Target, the archaeal NADH-quinone oxidoreductase subunit C: MKLDELKNKFGDKIEVSEDKFGEKWVRVPVDSLVDLLAFLKEQGFDHLSTITGVDTGEEILLMYHLVKFDDKGSDSVNVATKVNRDDSLASSILEVYPSALVYEREVYDLLGVKFEGHKGLKRILLPDDLPEGYHPLRKDFDPKKFEAV

Starting design, a 92-residue minibinder: GRRIYIKIIGVDVQNSRFLSRERVEELYEKYRDLIEKALEDAFKPVRTREGNILIIARSKKEGNRVFAEVTLLVKEDGKLVYFKVSVYVIDD

Predicted complex (target, then binder):
Amino acid sequence: MKLDELKNKFGDKIEVSEDKFGEKWVRVPVDSLVDLLAFLKEQGFDHLSTITGVDTGEEILLMYHLVKFDDKGSDSVNVATKVNRDDSLASSILEVYPSALVYEREVYDLLGVKFEGHKGLKRILLPDDLPEGYHPLRKDFDPKKFEAV
Amino acid sequence: GRRIYIKIIGVDVQNSRFLSRERVEELYEKYRDLIEKALEDAFKPVRTREGNILIIARSKKEGNRVFAEVTLLVKEDGKLVYFKVSVYVIDD
Repeated sequence: MKLDELKNKFGDKIEVSEDKFGEKWVRVPVDSLVDLLAFLKEQGFDHLSTITGVDTGEEILLMYHLVKFDDKGSDSVNVATKVNRDDSLASSILEVYPSALVYEREVYDLLGVKFEGHKGLKRILLPDDLPEGYHPLRKDFDPKKFEAV
Repeated sequence: GRRIYIKIIGVDVQNSRFLSRERVEELYEKYRDLIEKALEDAFKPVRTREGNILIIARSKKEGNRVFAEVTLLVKEDGKLVYFKVSVYVIDD
């Protein structure tokens, strides 16, 4: 990962760090997410491993796990962004990573995050006929309701 | 030859945190048969509900690389756990 080019392009909009397991993290505002991911894809991170989400109670943290494979192993980077809990909206990344189709539906299904530009966004894990607001990964979701369906 | 990489992510939903490595390993061992069975069919999406466990498996081929993934949403001891196993097979 070319940190100087990353800093030159995105400046103080991003925060780059490394966790205690050696995983690289880049935090970015949601309105710069697609541009950052496109840049990382150009750097050889051509595989989107998964998208995960965590409801912190104040915001929903979205994490995009990227991998670059070569002949001897792999390199990874995790891109984190955050959206509001009450109007959870991010831009779809399908134009950068077509494999995001399934992961964005999973995040929508479990957390209720909508992805602008993701046409036909719908549940993928849970039944289509669940009550409005049934998103089991939300912090305020009552686990007793999981068995009801 | 064939190289295999495994990445496992677990989330404690109610406490908004990633699971420890030890807890992730416990969950993998506990659900090993379900995970490995789901990964055997990973070249097409499969959705299964077994009691307190919701499972989705999927895969994709990219040249000499195969990516397969199982996602579990599990109710265990009154808590919800999100658990994802991603497997990469590189055949060089």

The binder's strands lay across a broad site. It took in target strands bearing His47, Thr52 and Val54, a helix bearing Val102, Tyr103 and Glu106, loops around Leu125 and Pro136, and a helical stretch containing Pro143, Phe146 and Glu147. All structures and binding outcomes here were computed, not measured. Every substitution was made in the binder, on the current lead, which at first was the starting design.

The first mutant combined Val11Ala and Gln14Ser. Val11, on the first strand, had rested against target Val54, while Gln14, in a loop, touched target Pro143 and made a backbone hydrogen bond to target Lys139. This variant was expected to bind more weakly than the starting design. It could not be placed reliably on the target. Alanine may have been too short to reach the target's Val54, though neither substitution was tested alone.

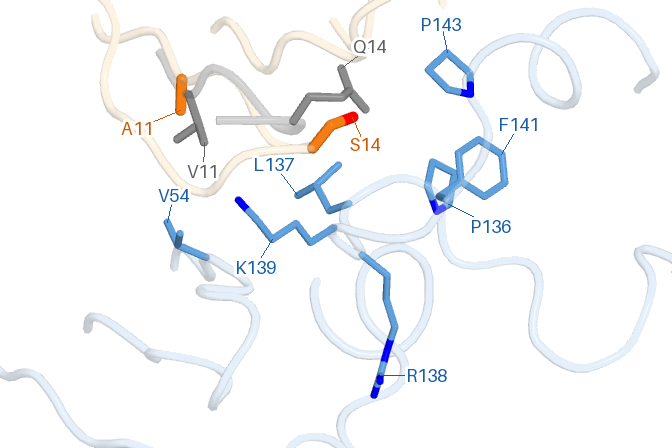
Val11Ala and Gln14Ser laid onto the earlier pose near target Val54, Lys139 and Pro143, with old side chains gray, new ones orange and target residues blue. Here and below, any dashes link polar atoms that lie close in one sampled model; the description keeps to bonds found in a majority of the models.

Arg58Tyr and Glu69Asn changed the fourth and fifth strands. Arg58 had touched target Val102 and hydrogen-bonded to target Tyr103, while Glu69 lay against that same tyrosine, close to the target's negatively charged Glu106. Set against the starting design, the mutant's predicted binding was far superior, and it became the current lead. Tyr58 covered target Val102 and Tyr103, Asn69 hydrogen-bonded to the latter, and binder Lys7 gained a salt bridge to target Glu23. Relief of charge repulsion and added aromatic packing may both have contributed.

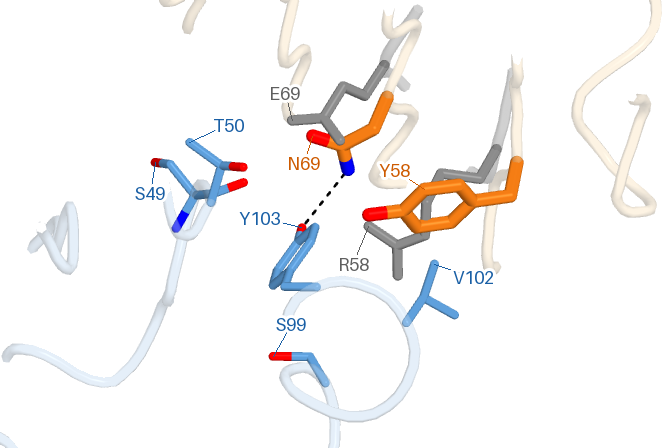
Arg58Tyr and Glu69Asn beside target Ser49, Val102 and Tyr103.

Next came Tyr5Glu with Leu73Tyr. Tyr5 had leaned on target Val67 and Phe69, and Leu73, on the fifth strand, on target Pro136 and Phe146. Modelled binding strength was far lower than for the current lead, and no dependable pose emerged. A charge beside nonpolar residues could have been responsible, as could a ring that fitted poorly in leucine's place.

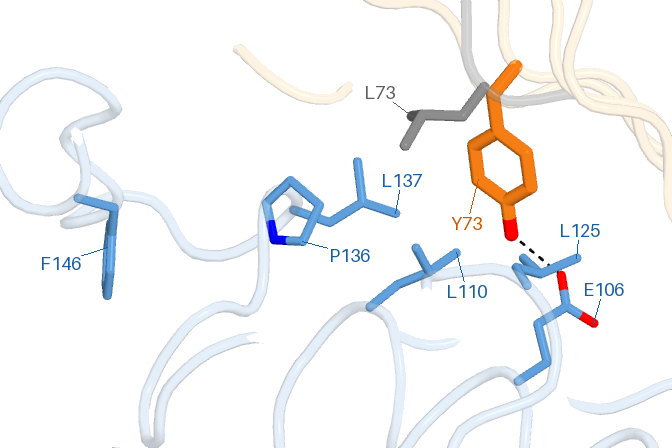
Leu73Tyr among target Leu110, Pro136 and Phe146.

Lys7Ile was paired with Leu54Trp. Besides its salt bridge to target Glu23, Lys7 had touched target His65, while Leu54, on the fourth strand, met target Leu125, Leu126 and Phe146. The pair was predicted to hurt binding. Trp54 kept those neighbours and added target Pro127, but Ile7 only grazed target Ser49, and binder Tyr82 lost target Thr52. The extra packing apparently could not repay losses that included the salt bridge.

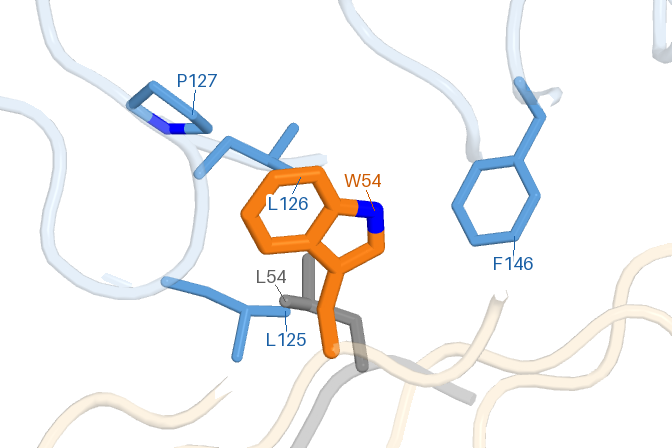
Leu54Trp with target Leu125, Leu126, Pro127 and Phe146.

Another mutant carried Gln14Leu and Leu80Ile. Gln14 had bonded through the backbone to target Lys139, and Leu80, on the sixth strand, sat among target Pro136, Phe141, Pro143 and Phe146. Weaker binding than the current lead's was expected. The backbone bond survived, but Ile80 lost target Pro136, and the binder's fourth strand shed contacts with target Ile124, Leu125 and Leu126. Isoleucine branches closer to the backbone than leucine, which may have shifted the fit.

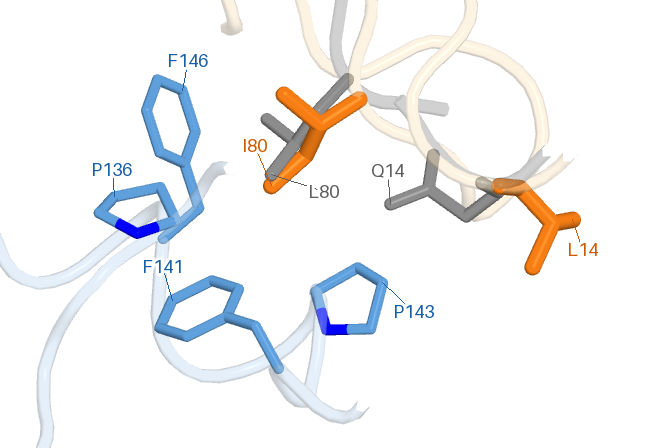
Gln14Leu and Leu80Ile near target Pro136, Phe141, Pro143 and Phe146.

Ile53Tyr and Lys75Ile followed. Ile53 had no lasting contact with the target, whereas Lys75, on the fifth strand, lay along target Pro143, Phe146 and Glu147, forming a salt bridge with the glutamate. The mutant's computed binding was superior, and it took over as the current lead. Ile75 kept those neighbours without the salt bridge, Tyr53 just brushed target Phe146, and binder Tyr58 gained a hydrogen bond to target Glu106. The patch around the proline and phenylalanine plausibly suited a hydrophobic side chain better than a charged one.

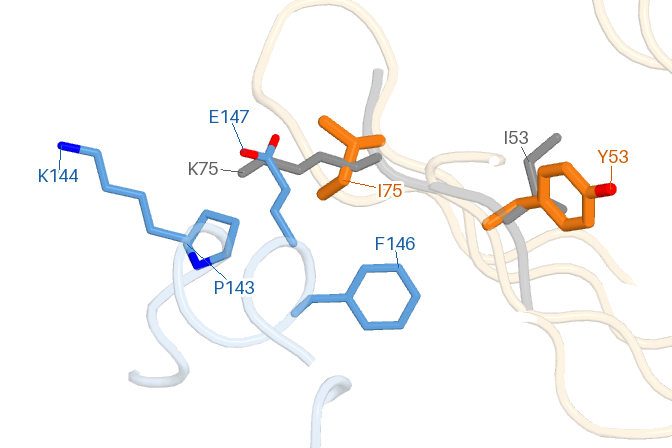
Ile53Tyr and Lys75Ile beside target Pro143, Phe146 and Glu147.

Leu54Glu and Ile75Val altered two residues that shared target Phe146. Leu54 had also touched target Leu125 and Leu126, and Ile75 target Pro143 and Glu147. Predicted affinity was far below that of the current lead, with no trustworthy placement on the target. Burying a carboxylate among leucines was probably costly, although the shorter valine may also have given up packing.

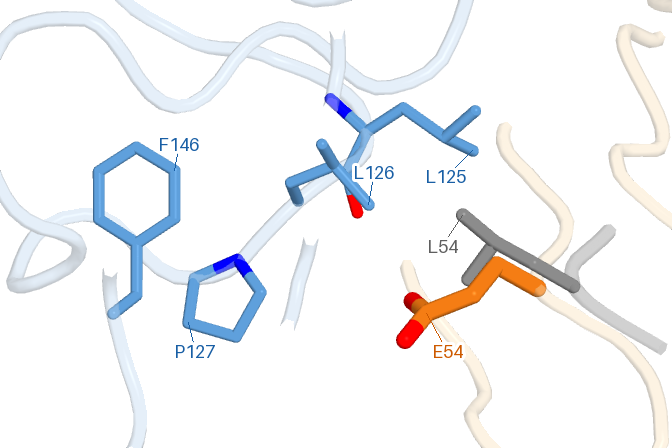
Leu54Glu with target Leu125, Leu126 and Phe146.

Leu73Met and Leu80Phe exchanged nonpolar side chains for other nonpolar ones. Leu73 had contacted target Phe146, and Leu80 target Pro136, Phe141 and Phe146. In the prediction, the changes hurt badly. The complex had no convincing arrangement to inspect, but the result suggested that shape mattered here as well as hydrophobicity.

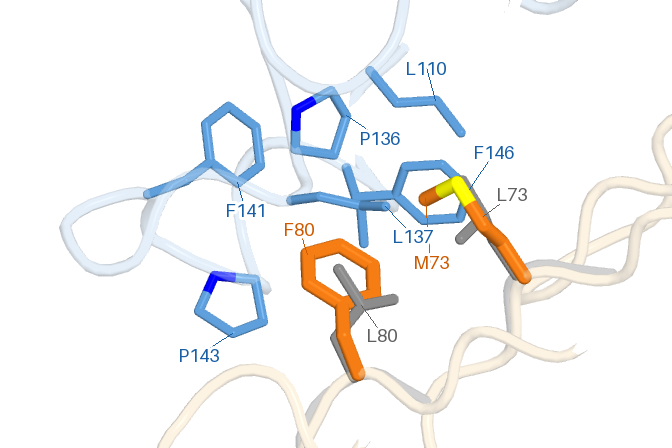
Leu73Met and Leu80Phe among target Pro136, Phe141 and Phe146.

Val46Leu came with Leu73Asp. Val46, on the third strand, had made no regular target contact, while Leu73 rested on target Phe146. The mutant was expected to bind far more weakly than the current lead, and its pose was uncertain. Aspartate was the likelier cause, since it put a short, charged group against an aromatic ring.

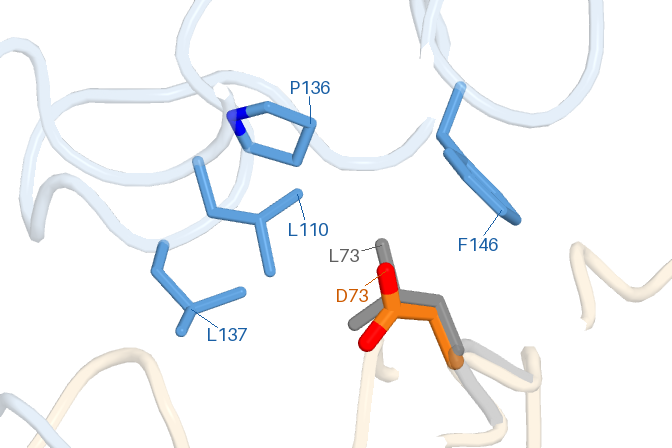
Leu73Asp laid onto the earlier pose near target Leu110, Pro136 and Phe146.

Gln14His and Phe43Gln both fell in loops. Gln14 had touched target Pro143 and bonded to target Lys139, while Phe43 had no consistent partner on the target. Predicted binding was about indistinguishable from that of the current lead, which stayed in place. His14 lost the proline contact but kept the backbone hydrogen bond, which apparently did not require glutamine.

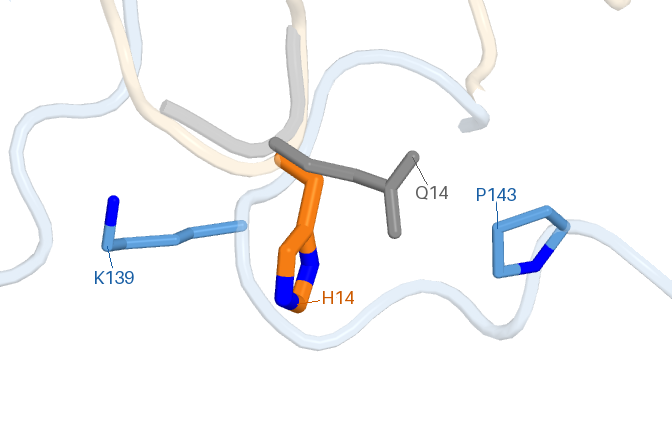
Gln14His beside target Lys139 and Pro143.

Tyr88Met replaced a sixth-strand ring that had lain against target His47 and Phe69. Computed binding strength was roughly level with the current lead, and the substitution was not kept. Methionine reached the same residues, suggesting that a flexible nonpolar chain could stand in for the ring.

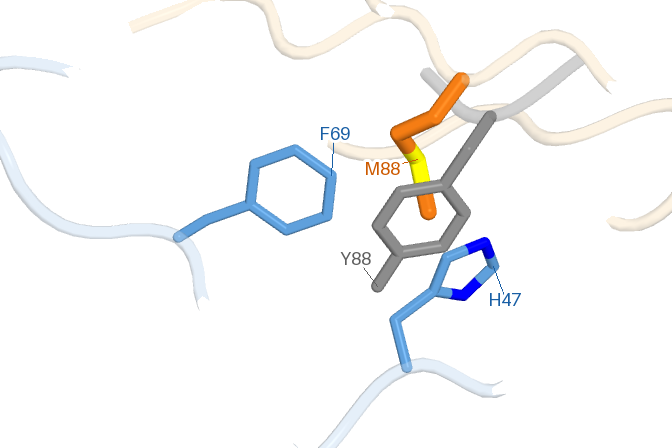
Tyr88Met with target His47 and Phe69.

Arg21Lys was then combined with Tyr82Gly. Arg21, in the binder's first helix, had touched target Phe21. Tyr82, on the sixth strand, had nestled against target Thr52, Leu110 and Leu137 and hydrogen-bonded to target Glu106. The pair was predicted to do serious harm. Lys21 held no stable contact, and Gly82 scarcely reached target Leu137. Removing the tyrosine probably left a cavity, and glycine may also have loosened the strand.

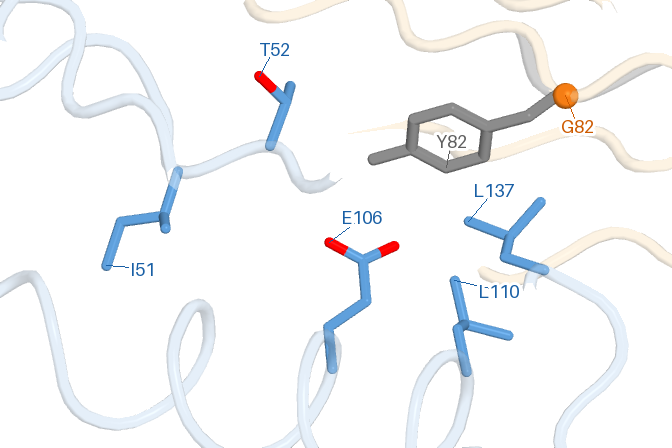
Tyr82Gly among target Thr52, Glu106, Leu110 and Leu137.

Lys7Gln and Gln14Tyr revisited the lysine that met target Glu23 and His65 and the loop residue that met target Lys139 and Pro143. This mutant was expected to hold the target less tightly than the current lead. Gln7 hydrogen-bonded to target Ser49, and Tyr14 retained only the backbone bond. As with isoleucine at position 7, the missing salt bridge was a plausible cause, though both mutants carried a second substitution.

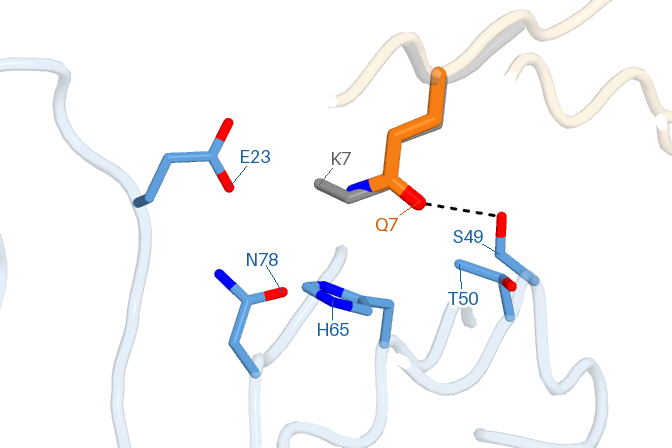
Lys7Gln near target Glu23, Ser49 and His65.

Gln14Pro changed that loop residue beside target Lys139 and Pro143 again, now with Lys84Thr. Lys84, on the sixth strand, had touched target Thr50 and formed a salt bridge with target Glu106. Against the current lead, modelled binding was far inferior. Pro14 kept the backbone bond, but Thr84 only skimmed target Thr50 and Thr52, and binder Asn69 lost its hydrogen bond to target Tyr103. Depriving the glutamate of its positive partner likely mattered, though proline's rigidity could have contributed.

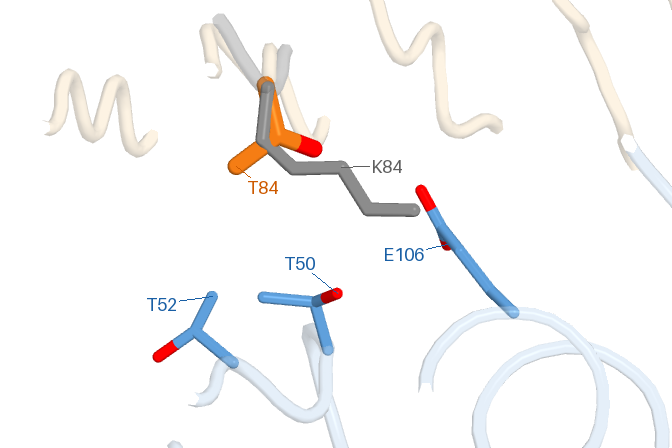
Lys84Thr with target Thr50, Thr52 and Glu106.

Thr71Lys, on its own, replaced a small fifth-strand residue that had touched and hydrogen-bonded to target Glu106. Predicted binding strength was much lower than for the current lead. Lys71 made a salt bridge to that glutamate and reached target Leu125, yet binder Tyr58 lost its packing against target Tyr103 and its bond to target Glu106. With binder Lys84 already there, a second long, positive side chain may have crowded the site.

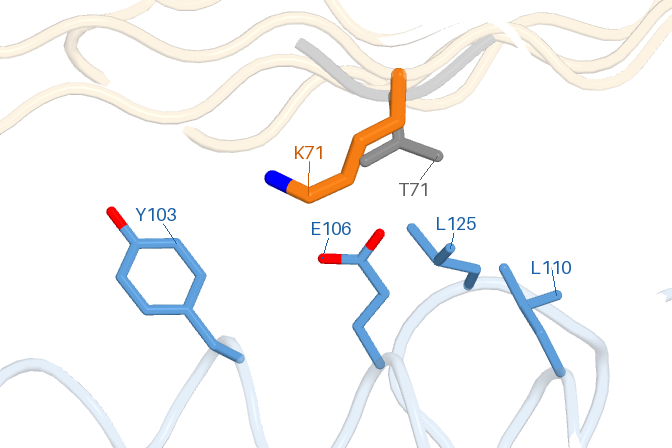
Thr71Lys among target Tyr103, Glu106 and Leu125.

Ile75Lys restored the original residue where isoleucine had lain against target Pro143, Phe146 and Glu147. The reversal was computed to hurt. Lys75 touched target Phe146 and hydrogen-bonded to the backbone of target Pro143 but formed no salt bridge, and binder Arg49 lost its bond to the backbone of target Phe146. Because binder Tyr53 remained, this pointed to Ile75 as a contributor to the earlier gain.

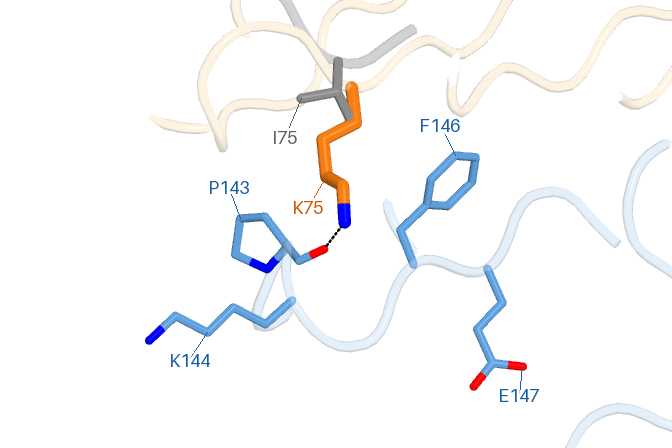
Ile75Lys beside target Pro143, Phe146 and Glu147.

Arg21Lys was also tried alone, replacing the arginine that leaned on target Phe21. It was expected to bind about as tightly as the current lead and was not carried forward. The contact disappeared at no apparent cost, which implicated Tyr82Gly in the large loss when the two came together.

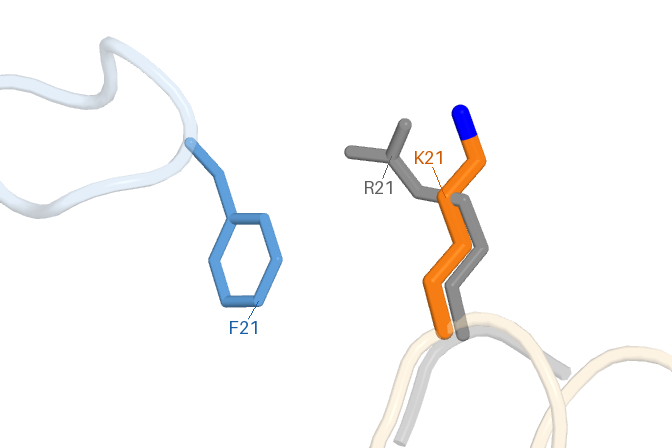
Arg21Lys near target Phe21.

Ile56Phe enlarged a fourth-strand residue that had touched target Ile124 and Leu125. Its predicted binding was superior, making it the current lead. Phe56 kept both contacts and extended to target Val102 and Glu106. Spanning the target's loop and helix probably outweighed the loss of a salt bridge from binder Arg65 to target Asp46 and of the hydrogen bond from binder Tyr58 to target Glu106.

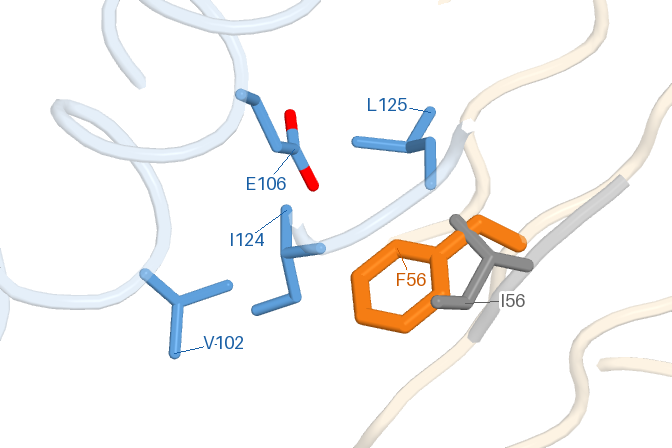
Ile56Phe among target Val102, Glu106, Ile124 and Leu125.

That mutant was the best design overall. It carried Ile53Tyr, Ile56Phe, Arg58Tyr, Glu69Asn and Lys75Ile, had a confidently modelled interface, and was predicted to bind far better than the starting design.

Final sequence: GRRIYIKIIGVDVQNSRFLSRERVEELYEKYRDLIEKALEDAFKPVRTREGNYLIFAYSKKEGNRVFANVTLLVIEDGKLVYFKVSVYVIDD

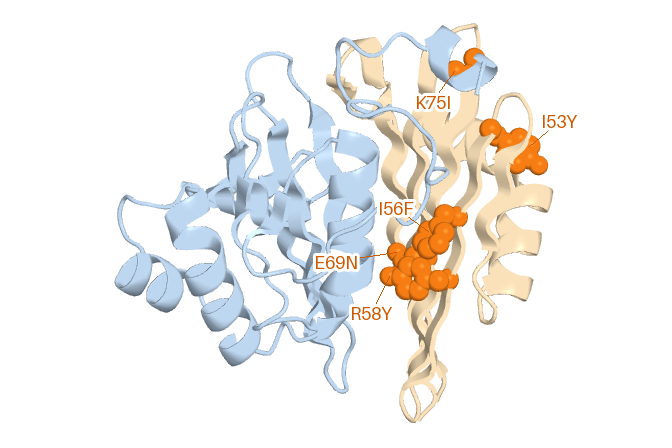
The whole final complex, with the target pale blue, the binder pale orange and side chains that differ from the start as orange spheres.

At the target helix bearing Val102, Tyr103 and Glu106, the predictions favored aromatic rings at binder positions 56 and 58 and a neutral hydrogen-bonding residue at 69, although the last two were only changed together. Target Glu106 was best served by a small hydroxyl-bearing residue at binder position 71 and a lysine at 84, with binder Tyr82 filling the space nearby. The bond from binder Tyr58 to that glutamate came and went without tracking the outcomes.

On the target's nonpolar surface around Leu125, Pro136 and Phe146, the predictions favored leucines at binder positions 54, 73 and 80 and isoleucine at 75. They also leaned toward a positive charge at binder position 7, opposite target Glu23, while tolerating binder His14, Lys21, Gln43 and Met88. They argued against a lysine at binder position 71 or 75 and a glycine at 82. With less certainty, because those substitutions came in pairs, they also disfavored acidic residues facing the target's nonpolar patches and bulkier or differently branched replacements for the binder's interface leucines.